Side-chain edits in a minibinder against Methylobacterium plastocyanin

The target was plastocyanin from Methylobacterium, possibly a single domain of it: MPSRNRRLRPLLLVGTMALAGLCAAADSARATLASTTRVVLQKGRHYVPTDLFLRLGDTITLRNEDSSQTHHAFIEADRFSFDAGDQEPGTETRLVLNEPGDFVIQCGIHPKMKLTIHVQ

The starting design was a helical minibinder of 94 residues: SEARRRAERLLRENPEEFRERFLEALRESGVEFAEEKIRRLEEKVRTGKASPEDLRLYRALKRLQRQLAYSQKDPEIKPEDIRYSAREIAKRLQ

A model of the two together, with the target as the first chain:
Amino acid sequence: MPSRNRRLRPLLLVGTMALAGLCAAADSARATLASTTRVVLQKGRHYVPTDLFLRLGDTITLRNEDSSQTHHAFIEADRFSFDAGDQEPGTETRLVLNEPGDFVIQCGIHPKMKLTIHVQ
Amino acid sequence: SEARRRAERLLRENPEEFRERFLEALRESGVEFAEEKIRRLEEKVRTGKASPEDLRLYRALKRLQRQLAYSQKDPEIKPEDIRYSAREIAKRLQ
């Protein structure tokens, strides 16, 4: 099977992520190139967007853009749970989706905030 | 006190009704109830005895506790939101 050359810019990505080693860096760069990062905003007690389609291994970056409100993103699903903890104004939290299915991200502070994600 | 003595008589005569009233009072005191329940659930988790439902309840209690703490600073957290969260937890304590 022919394989793609994925040595492109592994040092740049790994450098910002605190490299574990040259072999690990190459594997990390390959994983990064195979996945994407989606940004979701938390503002005005809303997620923006409110609906996402993702693939396995994609990353969501939750960014709290409220100037004075703390958020608390979480998922409760049968086989999977996630809890971001206290998300202070201006902070980011990362979530990697390694389970296929439909999930709802809620907020433990603001019950009406919901984001639906579809992972394939 | 007279209220305590009445509660003790009710427990002896109508244990199911007293339990329901006790659970309701705990729900209304949210923070104190959440702390005691969290301690018991933490023990179940630490000893590997927590069911999936126990774990979901434990996480819900922790989230309510944090929601209550933030309500002191965040005017967007309405009393109705706290009551909704506490009521959903109280239903699970049946």
């Amino acid at each position: 099977m022919p394989s793609r050359n994925r040595r492109l810019r592994p040092l740049l990505l790994v450098g910002t992520m605190a490299l574990a080693g040259l072999c690990a860096a190459a594997d990390s760069a390959r994983a990064t190139l195979a996945s994407t990062t989606r940004v979701v905003l938390q503002k005005g007690r809303h997620y923006v967007p409110t609906d996402l389609f993702l693939r396995l291994g994609d990353t969501i970056t939750l960014r709290n853009e409220d100037s004075s409100q703390t958020h608390h993103a979480f998922i409760e699903a049968d086989r999977f749970s996630f809890d971001a903890g206290d998300q202070e104004p201006g902070t980011e939290t990362r979530l990697v989706l390694n389970e296929p299915g439909d999930f709802v991200i809620q907020c433990g502070i603001h019950p009406k905030m919901k984001l639906t994600i579809h992972v394939q | 006190s007279e209220a305590r003595r009445r509660a003790e008589r009710l427990l002896r005569e109508n244990p199911e009704e007293f339990r329901e009233r006790f659970l309701e009072a705990l729900r209304e005191s949210g923070v104190e109830f959440a702390e005691e329940k969290i301690r018991r659930l933490e023990e179940k988790v630490r000893t590997g005895k927590a069911s999936p439902e126990d774990l979901r309840l434990y996480r819900a209690l922790k989230r309510l506790q944090r929601q209550l703490a933030y309500s002191q600073k965040d005017p967007e957290i309405k009393p109705e939101d706290i009551r909704y969260s506490a009521r959903e937890i109280a239903k699970r304590l049946q």

The site on the target combined an exposed nonpolar loop, carrying Ile109 and Pro111, with the rings of His72 and Phe74 and an acidic set of Glu76, Asp83, Asp86 and Glu88. The binder met it mainly with its fourth helix. Binder Arg59, Arg63 and Arg66 formed salt bridges with the acids, while binder Gln67, Tyr70 and Ile77 gathered around target Ile109. All structures and outcomes here were computed rather than measured, each effect coming from a comparison of predicted interfaces. Every variant was made from, and compared with, the best design so far, called the template.

1. Ile77→Gly was predicted to weaken binding. In the loop after the binder's fourth helix, Ile77 had rested against target Ile109, and with glycine the binder could not be placed reliably. The edit probably cost both a nonpolar contact and some stiffness in the loop. The starting design remained the template.

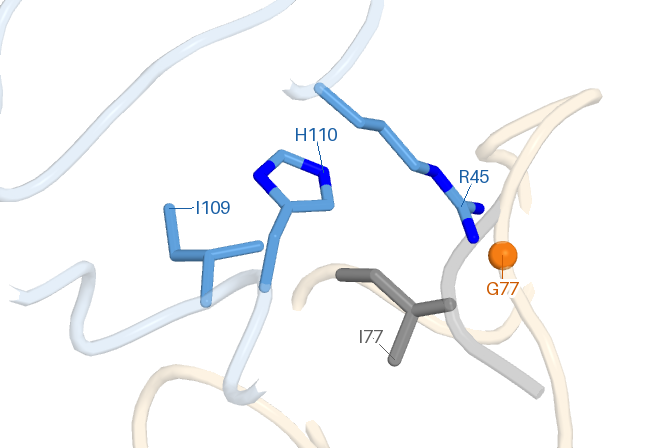
Ile77→Gly near target Arg45, Ile109 and His110, with the old side chain gray, the new one orange and target residues blue. Here and below, any dashes link polar atoms that lie close in one sampled model; the discussion ignores those that don't recur across predictions.

2. Tyr70→Arg, in the fourth helix, was computed to be favorable. The tyrosine had lain against target Thr70, Asp86 and Ile109 and hydrogen-bonded to Asp86 and Glu88. Arginine formed salt bridges with both acids and a hydrogen bond to target Thr70. The charge pairing apparently outweighed the packing on target Ile109 that this position and binder Gln67 both lost. This variant became the template.

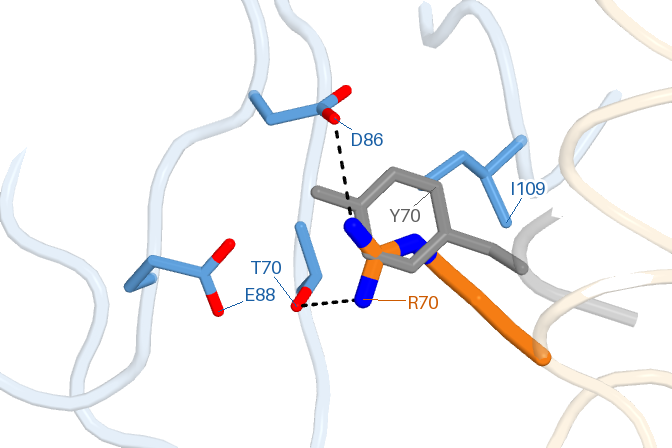
Tyr70→Arg beside target Thr70, Asp86, Glu88 and Ile109.

3. With Arg63→Leu, predicted affinity was much lower. In this template binder Arg63 lay along target Gly108, Ile109 and Pro111, a surface that might seem to suit leucine. Yet no dependable binding mode emerged, which suggested that the reach or charge of arginine mattered even beside nonpolar neighbors.

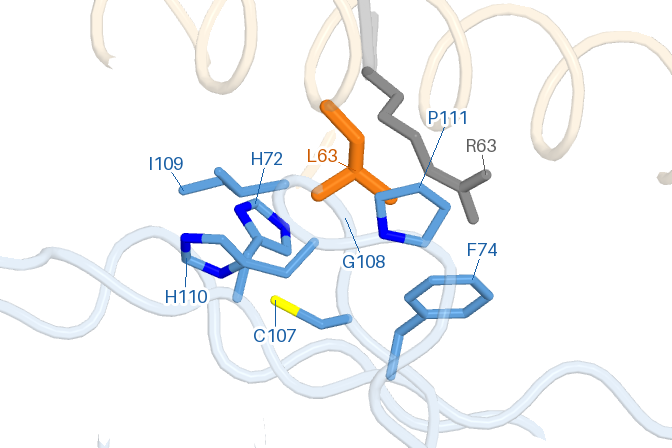
Arg63→Leu overlaid on the template's pose, near target His72, Phe74, Ile109 and Pro111.

4. Arg59→Glu + Arg63→Gly + Arg70→Tyr was computed to be strongly unfavorable. These fourth-helix edits removed the salt bridges from Arg59 to target Glu76 and Asp83, those from Arg70 to target Asp86 and Glu88, and the packing of Arg63. The binder's position became uncertain. Stripping positive charge from a helix facing acids was a likely cause, though no single edit could be blamed.

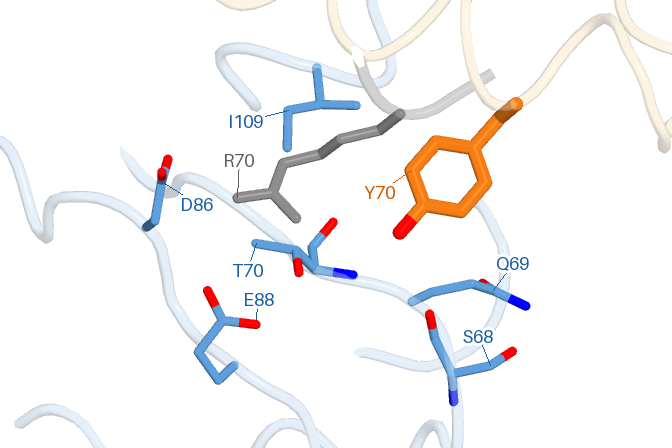
Arg70→Tyr overlaid on the template's pose, near target Thr70, Asp86, Glu88 and Ile109.

5. Ala3→Gln, in the first helix, was predicted to strengthen binding. Neither residue kept up a contact with the target, so the contacts did not explain the gain. Gln3 joined Arg70 in the template.

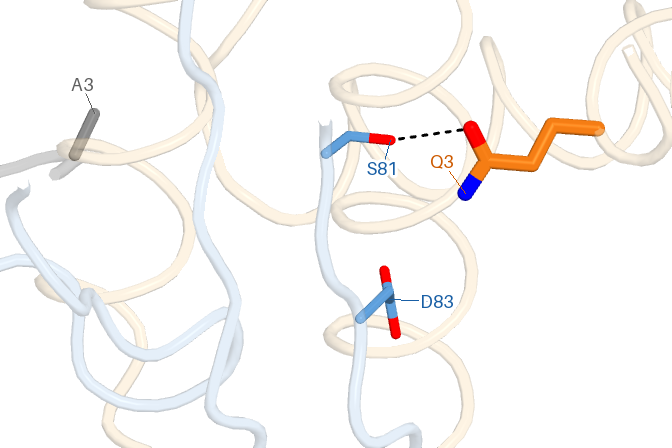
Ala3→Gln with target Ser81 and Asp83, the old binder superimposed on the new pose.

6. Predicted affinity was higher with Arg70→Tyr + Asp74→Asn. The restored tyrosine gave up a salt bridge to target Glu88, but packed against target Thr70 and Ile109 and hydrogen-bonded to the Thr70 backbone. In the binder's loop, Asp74 had only grazed target Gln69 and Thr70, and asparagine made no lasting contact. Since arginine had been preferred in variant 2, the gain may have come from removing an acid near an acidic site, or from the new background containing Gln3. Both edits were carried forward.

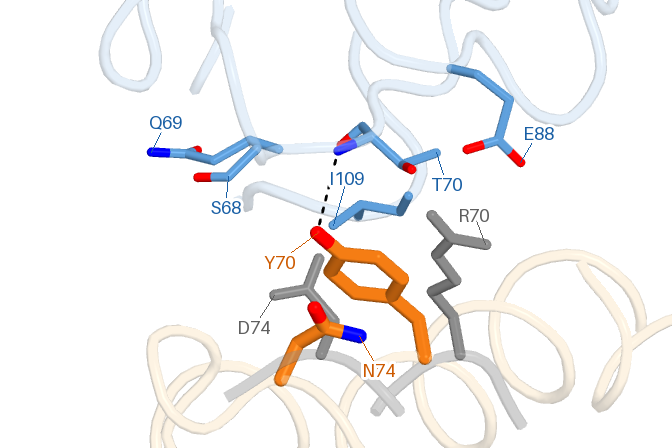
Arg70→Tyr + Asp74→Asn near target Gln69, Thr70, Glu88 and Ile109.

7. Ser85→Leu, in the fifth helix, was predicted to weaken binding greatly. The serine had just brushed target Pro111, and the leucine variant found no clear placement. A small residue at the rim can look like an opening for more packing, but this one may have had no room to grow.

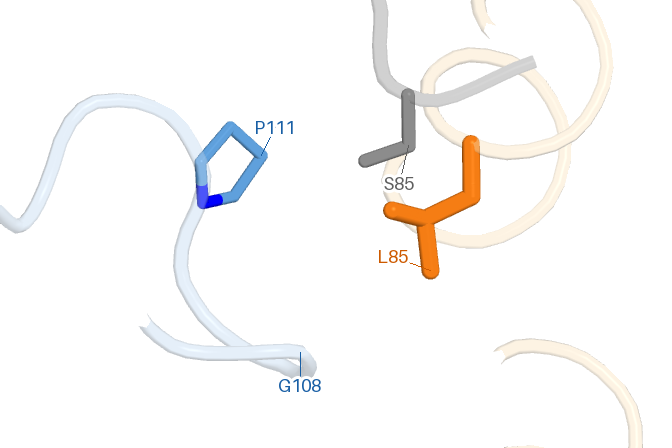
Ser85→Leu overlaid on the template's pose, beside target Gly108 and Pro111.

8. Arg63→Val + Asp81→Glu gave a far lower predicted affinity. Binder Arg63 now lay across target His72 and Phe74 and paired with target Glu76 and Asp83. Binder Asp81, in the fifth helix, paired with target Arg45 and touched Pro111. The edited complex was too uncertain to read. Short, uncharged valine could hardly have replaced both roles of arginine, although the longer acid may also have contributed.

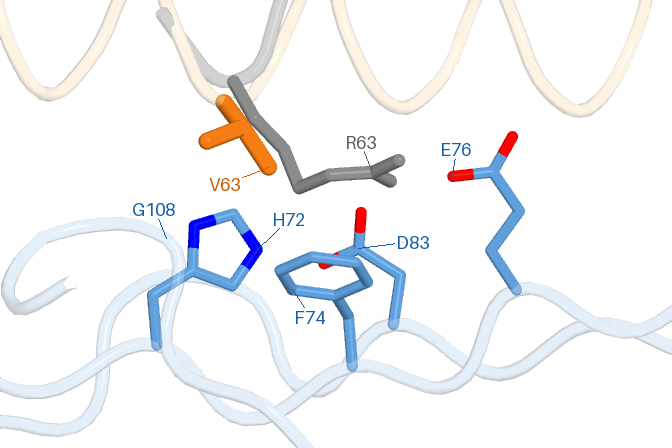
Arg63→Val among target His72, Phe74, Glu76 and Asp83.

9. Val45→Leu + Glu76→Asp + Tyr84→Glu was computed to be highly unfavorable. Binder position 45, in the third helix, stayed out of contact. The binder's loop residue Glu76 had made a salt bridge and a backbone hydrogen bond to target Arg45, plus a hydrogen bond to His110, whereas the shorter aspartate only leaned on target Arg45 and Gln69. In the fifth helix, Glu84 kept the tyrosine's contact with target Pro111 but lost Lys112. The binder shifted, drawing Arg63 off target His72 and Phe74, so the cost seemed to spread beyond the edited positions.

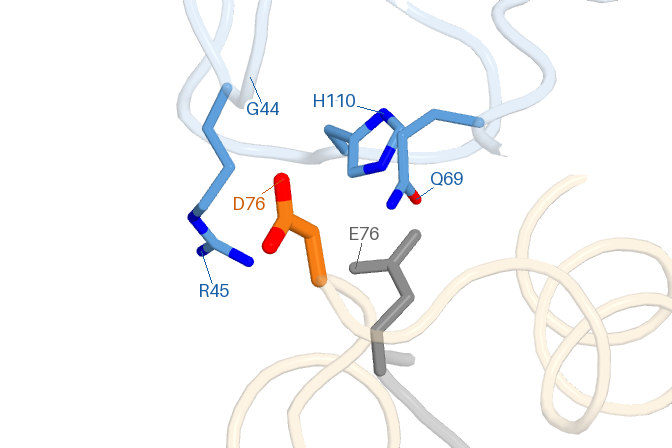
Binder Glu76→Asp near target Arg45, Gln69 and His110.

10. Arg66→Asp was predicted to weaken binding sharply. This fourth-helix arginine had rested on target His72. Aspartate held no contact, and the binder adopted a different pose. Repulsion from target Asp83 and Asp86, the arginine's partners in the starting design, was a plausible reason.

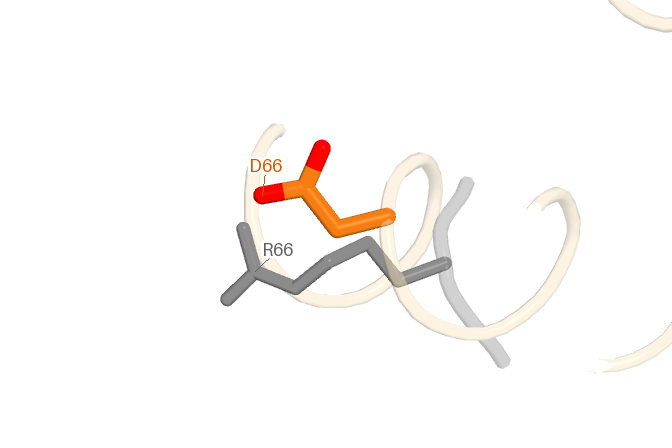
Arg66→Asp, the old binder superimposed on the new pose, with no target residue close enough to draw.

11. Predicted affinity was much lower after Gln67→Leu. The glutamine had packed against target Gly108 and Ile109 and hydrogen-bonded to the Ile109 backbone. Leucine still touched Ile109 but could not make that bond. Binder Arg63 also lost target His72, and binder Tyr70 lost target Thr70, despite new contacts from binder Arg56 and Ser85. The amide probably helped hold the fourth helix in register, as even a nonpolar loop has a polar backbone to satisfy.

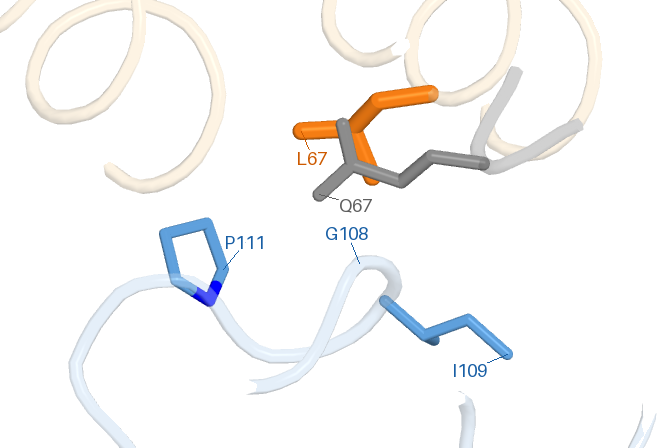
Gln67→Leu beside target Gly108, Ile109 and Pro111.

12. Tyr70→Thr was computed to be unfavorable. The tyrosine's packing on target Thr70 and Ile109 dwindled to glancing contact, and its hydrogen bond to the target backbone disappeared. Binder Arg66 gained contact with target Asp86, but binder Lys78 came close to the like-charged target Arg45. Threonine seemed too short for a gap that both tyrosine and arginine had spanned.

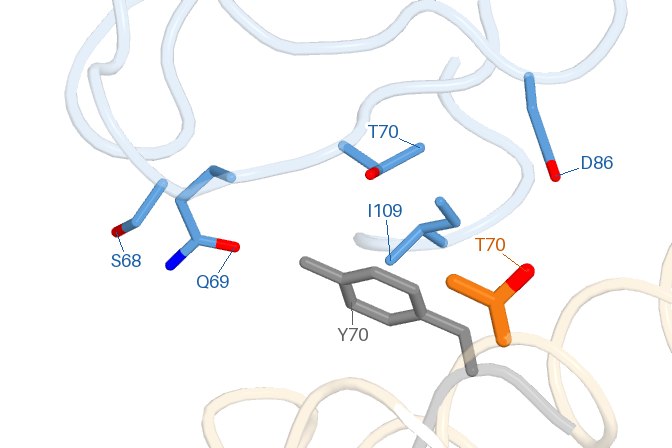
Binder Tyr70→Thr near target Thr70, Asp86 and Ile109.

13. Gln67→Arg lowered predicted affinity by a large margin. The glutamine's fit against target Gly108 and Ile109 gave way to a complex with no well-defined arrangement. Arginine can donate hydrogen bonds, but it is longer and charged. Together with the leucine variant, this suggested a need for both the size and the neutral amide of glutamine.

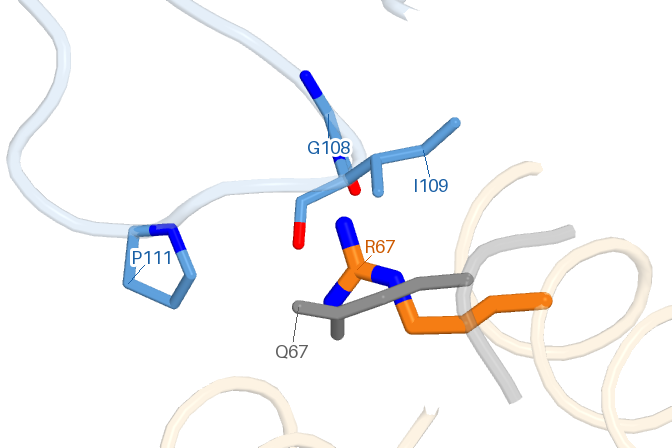
Gln67→Arg overlaid on the template's pose, beside target Gly108, Ile109 and Pro111.

14. Arg63→His + Ile77→Tyr + Tyr84→Phe was predicted to weaken binding severely. Histidine stayed on target His72 and Phe74, but offered a hydrogen bond to Asp83 in place of the arginine's salt bridges. Tyr77 left target Ile109 for Pro111 and Lys112, the former partners of Tyr84, while Phe84 merely skimmed target Lys114. The binder shifted, and its Gln67 and Tyr70 lost their hydrogen bonds to the target backbone. New salt bridges from binder Arg56 and Arg59 evidently did not compensate.

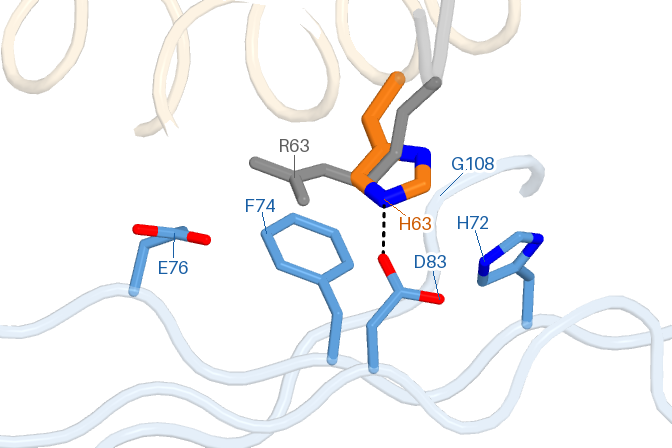
Arg63→His among target His72, Phe74, Glu76, Asp83 and Gly108.

15. Ser29→Glu + Arg56→Lys + Tyr84→Ile was computed to be favorable. In the fourth helix, Arg56 had hardly reached the target, whereas lysine hydrogen-bonded to the backbone of target Ala77 and paired with Asp78. Ile84 preserved the packing on target Pro111 and Lys112, and position 29, in the second helix, remained out of contact. Binder Ser1 and Gln3 gained hydrogen bonds to target Glu88 and Ser68, respectively, while those from binder Tyr70 to target Thr70 and from the binder Glu76 backbone to target Arg45 were lost. The lysine was a plausible contributor, but no variant isolated it. All three edits entered the template.

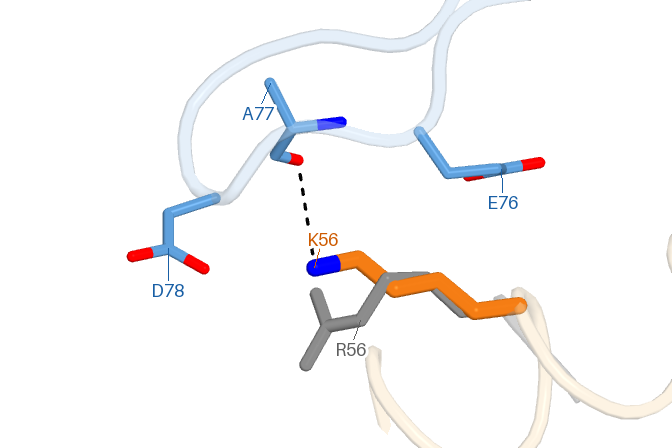
Arg56→Lys beside target Glu76, Ala77 and Asp78.

16. With Lys56→Asn + Asp81→Ala + Ile84→Phe, predicted affinity was far lower. Lys56 had held target Ala77 and Asp78, while Asp81 and Ile84 had covered target Pro111. The variant could not be positioned with confidence. Losing a salt bridge while reshaping the fifth helix's face may have loosened two parts of the interface at once.

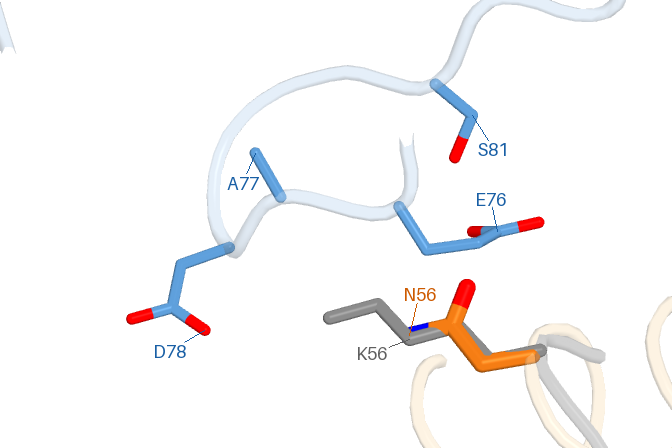
Lys56→Asn overlaid on the template's pose, near target Glu76, Ala77, Asp78 and Ser81.

17. Arg4→Leu + Lys56→Ile + Arg66→Glu was computed to be very unfavorable. Arg4, in the first helix, had paired with target Glu88, Lys56 with target Asp78, and Arg66 with target Asp86. The binder settled in a different pose, with Leu4 and Glu66 out of contact and Ile56 against target His118. As in variants 4 and 10, the acidic surface appeared to need positive partners.

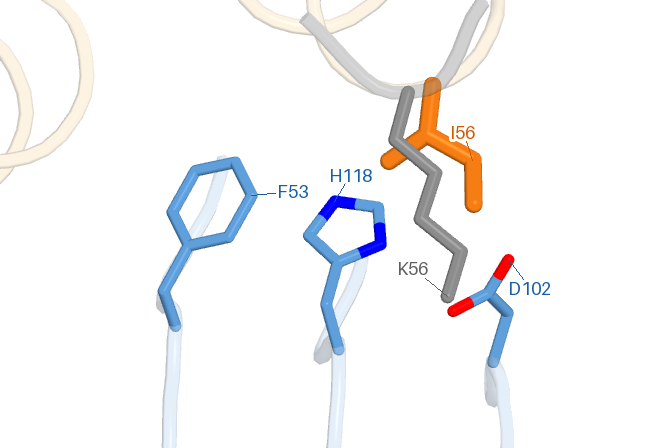
Lys56→Ile with target Phe53, Asp102 and His118, the old binder superimposed on the new pose.

18. Arg66→Met + Ile77→Val was predicted to weaken binding substantially. Methionine made only faint contact with target Asp86, where arginine had formed a salt bridge, and valine, one carbon smaller than isoleucine, scarcely reached target Ile109. Binder Glu76 regained its backbone hydrogen bond to target Arg45, apparently to little avail. Either edit could have been responsible, and the template stayed unchanged.

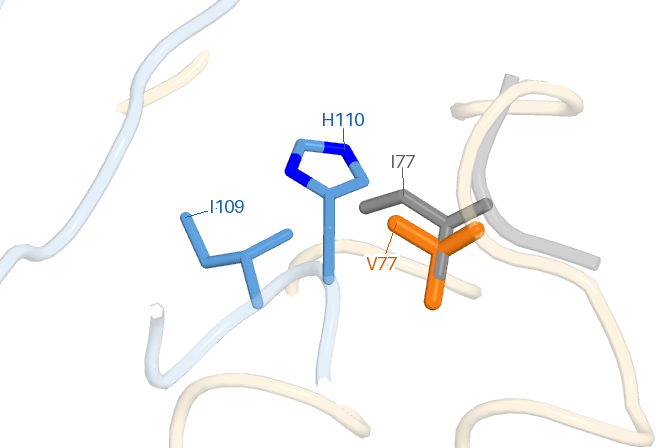
Ile77→Val beside target Ile109 and His110.

The best design overall was variant 15, which differed from the start by Ala3→Gln + Ser29→Glu + Arg56→Lys + Asp74→Asn + Tyr84→Ile. Its predicted affinity was far higher than that of the starting design, and its interface was modelled with confidence.

Its sequence was: SEQRRRAERLLRENPEEFRERFLEALREEGVEFAEEKIRRLEEKVRTGKASPEDLKLYRALKRLQRQLAYSQKNPEIKPEDIRISAREIAKRLQ

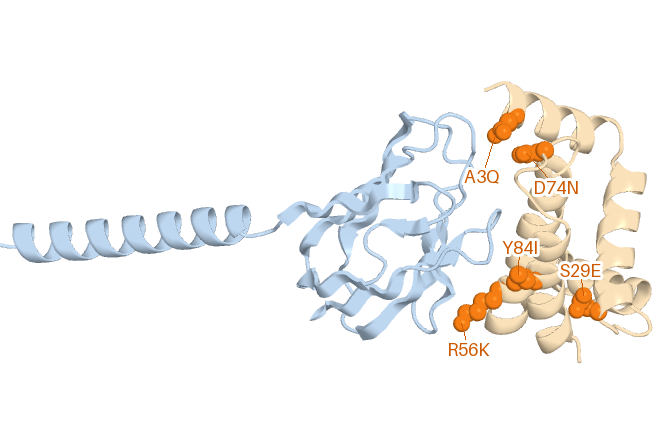
The final complex, with the target pale blue, the binder pale orange and side chains that differ from the start as orange spheres.

Against this target, the predictions favored a helix presenting long, positive side chains to the acids. Binder Lys56 paired with target Asp78, Arg59 with target Glu76, and Arg66 with target Asp86. Binder Arg63 bridged target Glu76 and Asp83 while lying on His72 and Phe74, and every variant that replaced it fared far worse. At the binder's N-terminus, Ser1 and Arg4 added polar contacts with target Glu88, and Gln3 with target Ser68 and Thr70.

Around the target's Ile109 and Pro111 loop, the predictions favored a close fit: glutamine at binder position 67 to bond with the backbone, isoleucine at 77, and nonpolar packing at 84. Position 70 called for a long side chain able to hydrogen-bond, tyrosine or arginine depending on the background. Binder acids suited the target's basic edge, with Glu76 facing target Arg45, Glu80 facing target Lys112 and Asp81 resting on target Pro111. The changes to avoid, by these predictions, were acidic or uncharged replacements for the fourth helix's basic residues at 56, 59, 63 and 66, leucine or arginine at 67, shorter side chains at 70 and 77, and added bulk at 85.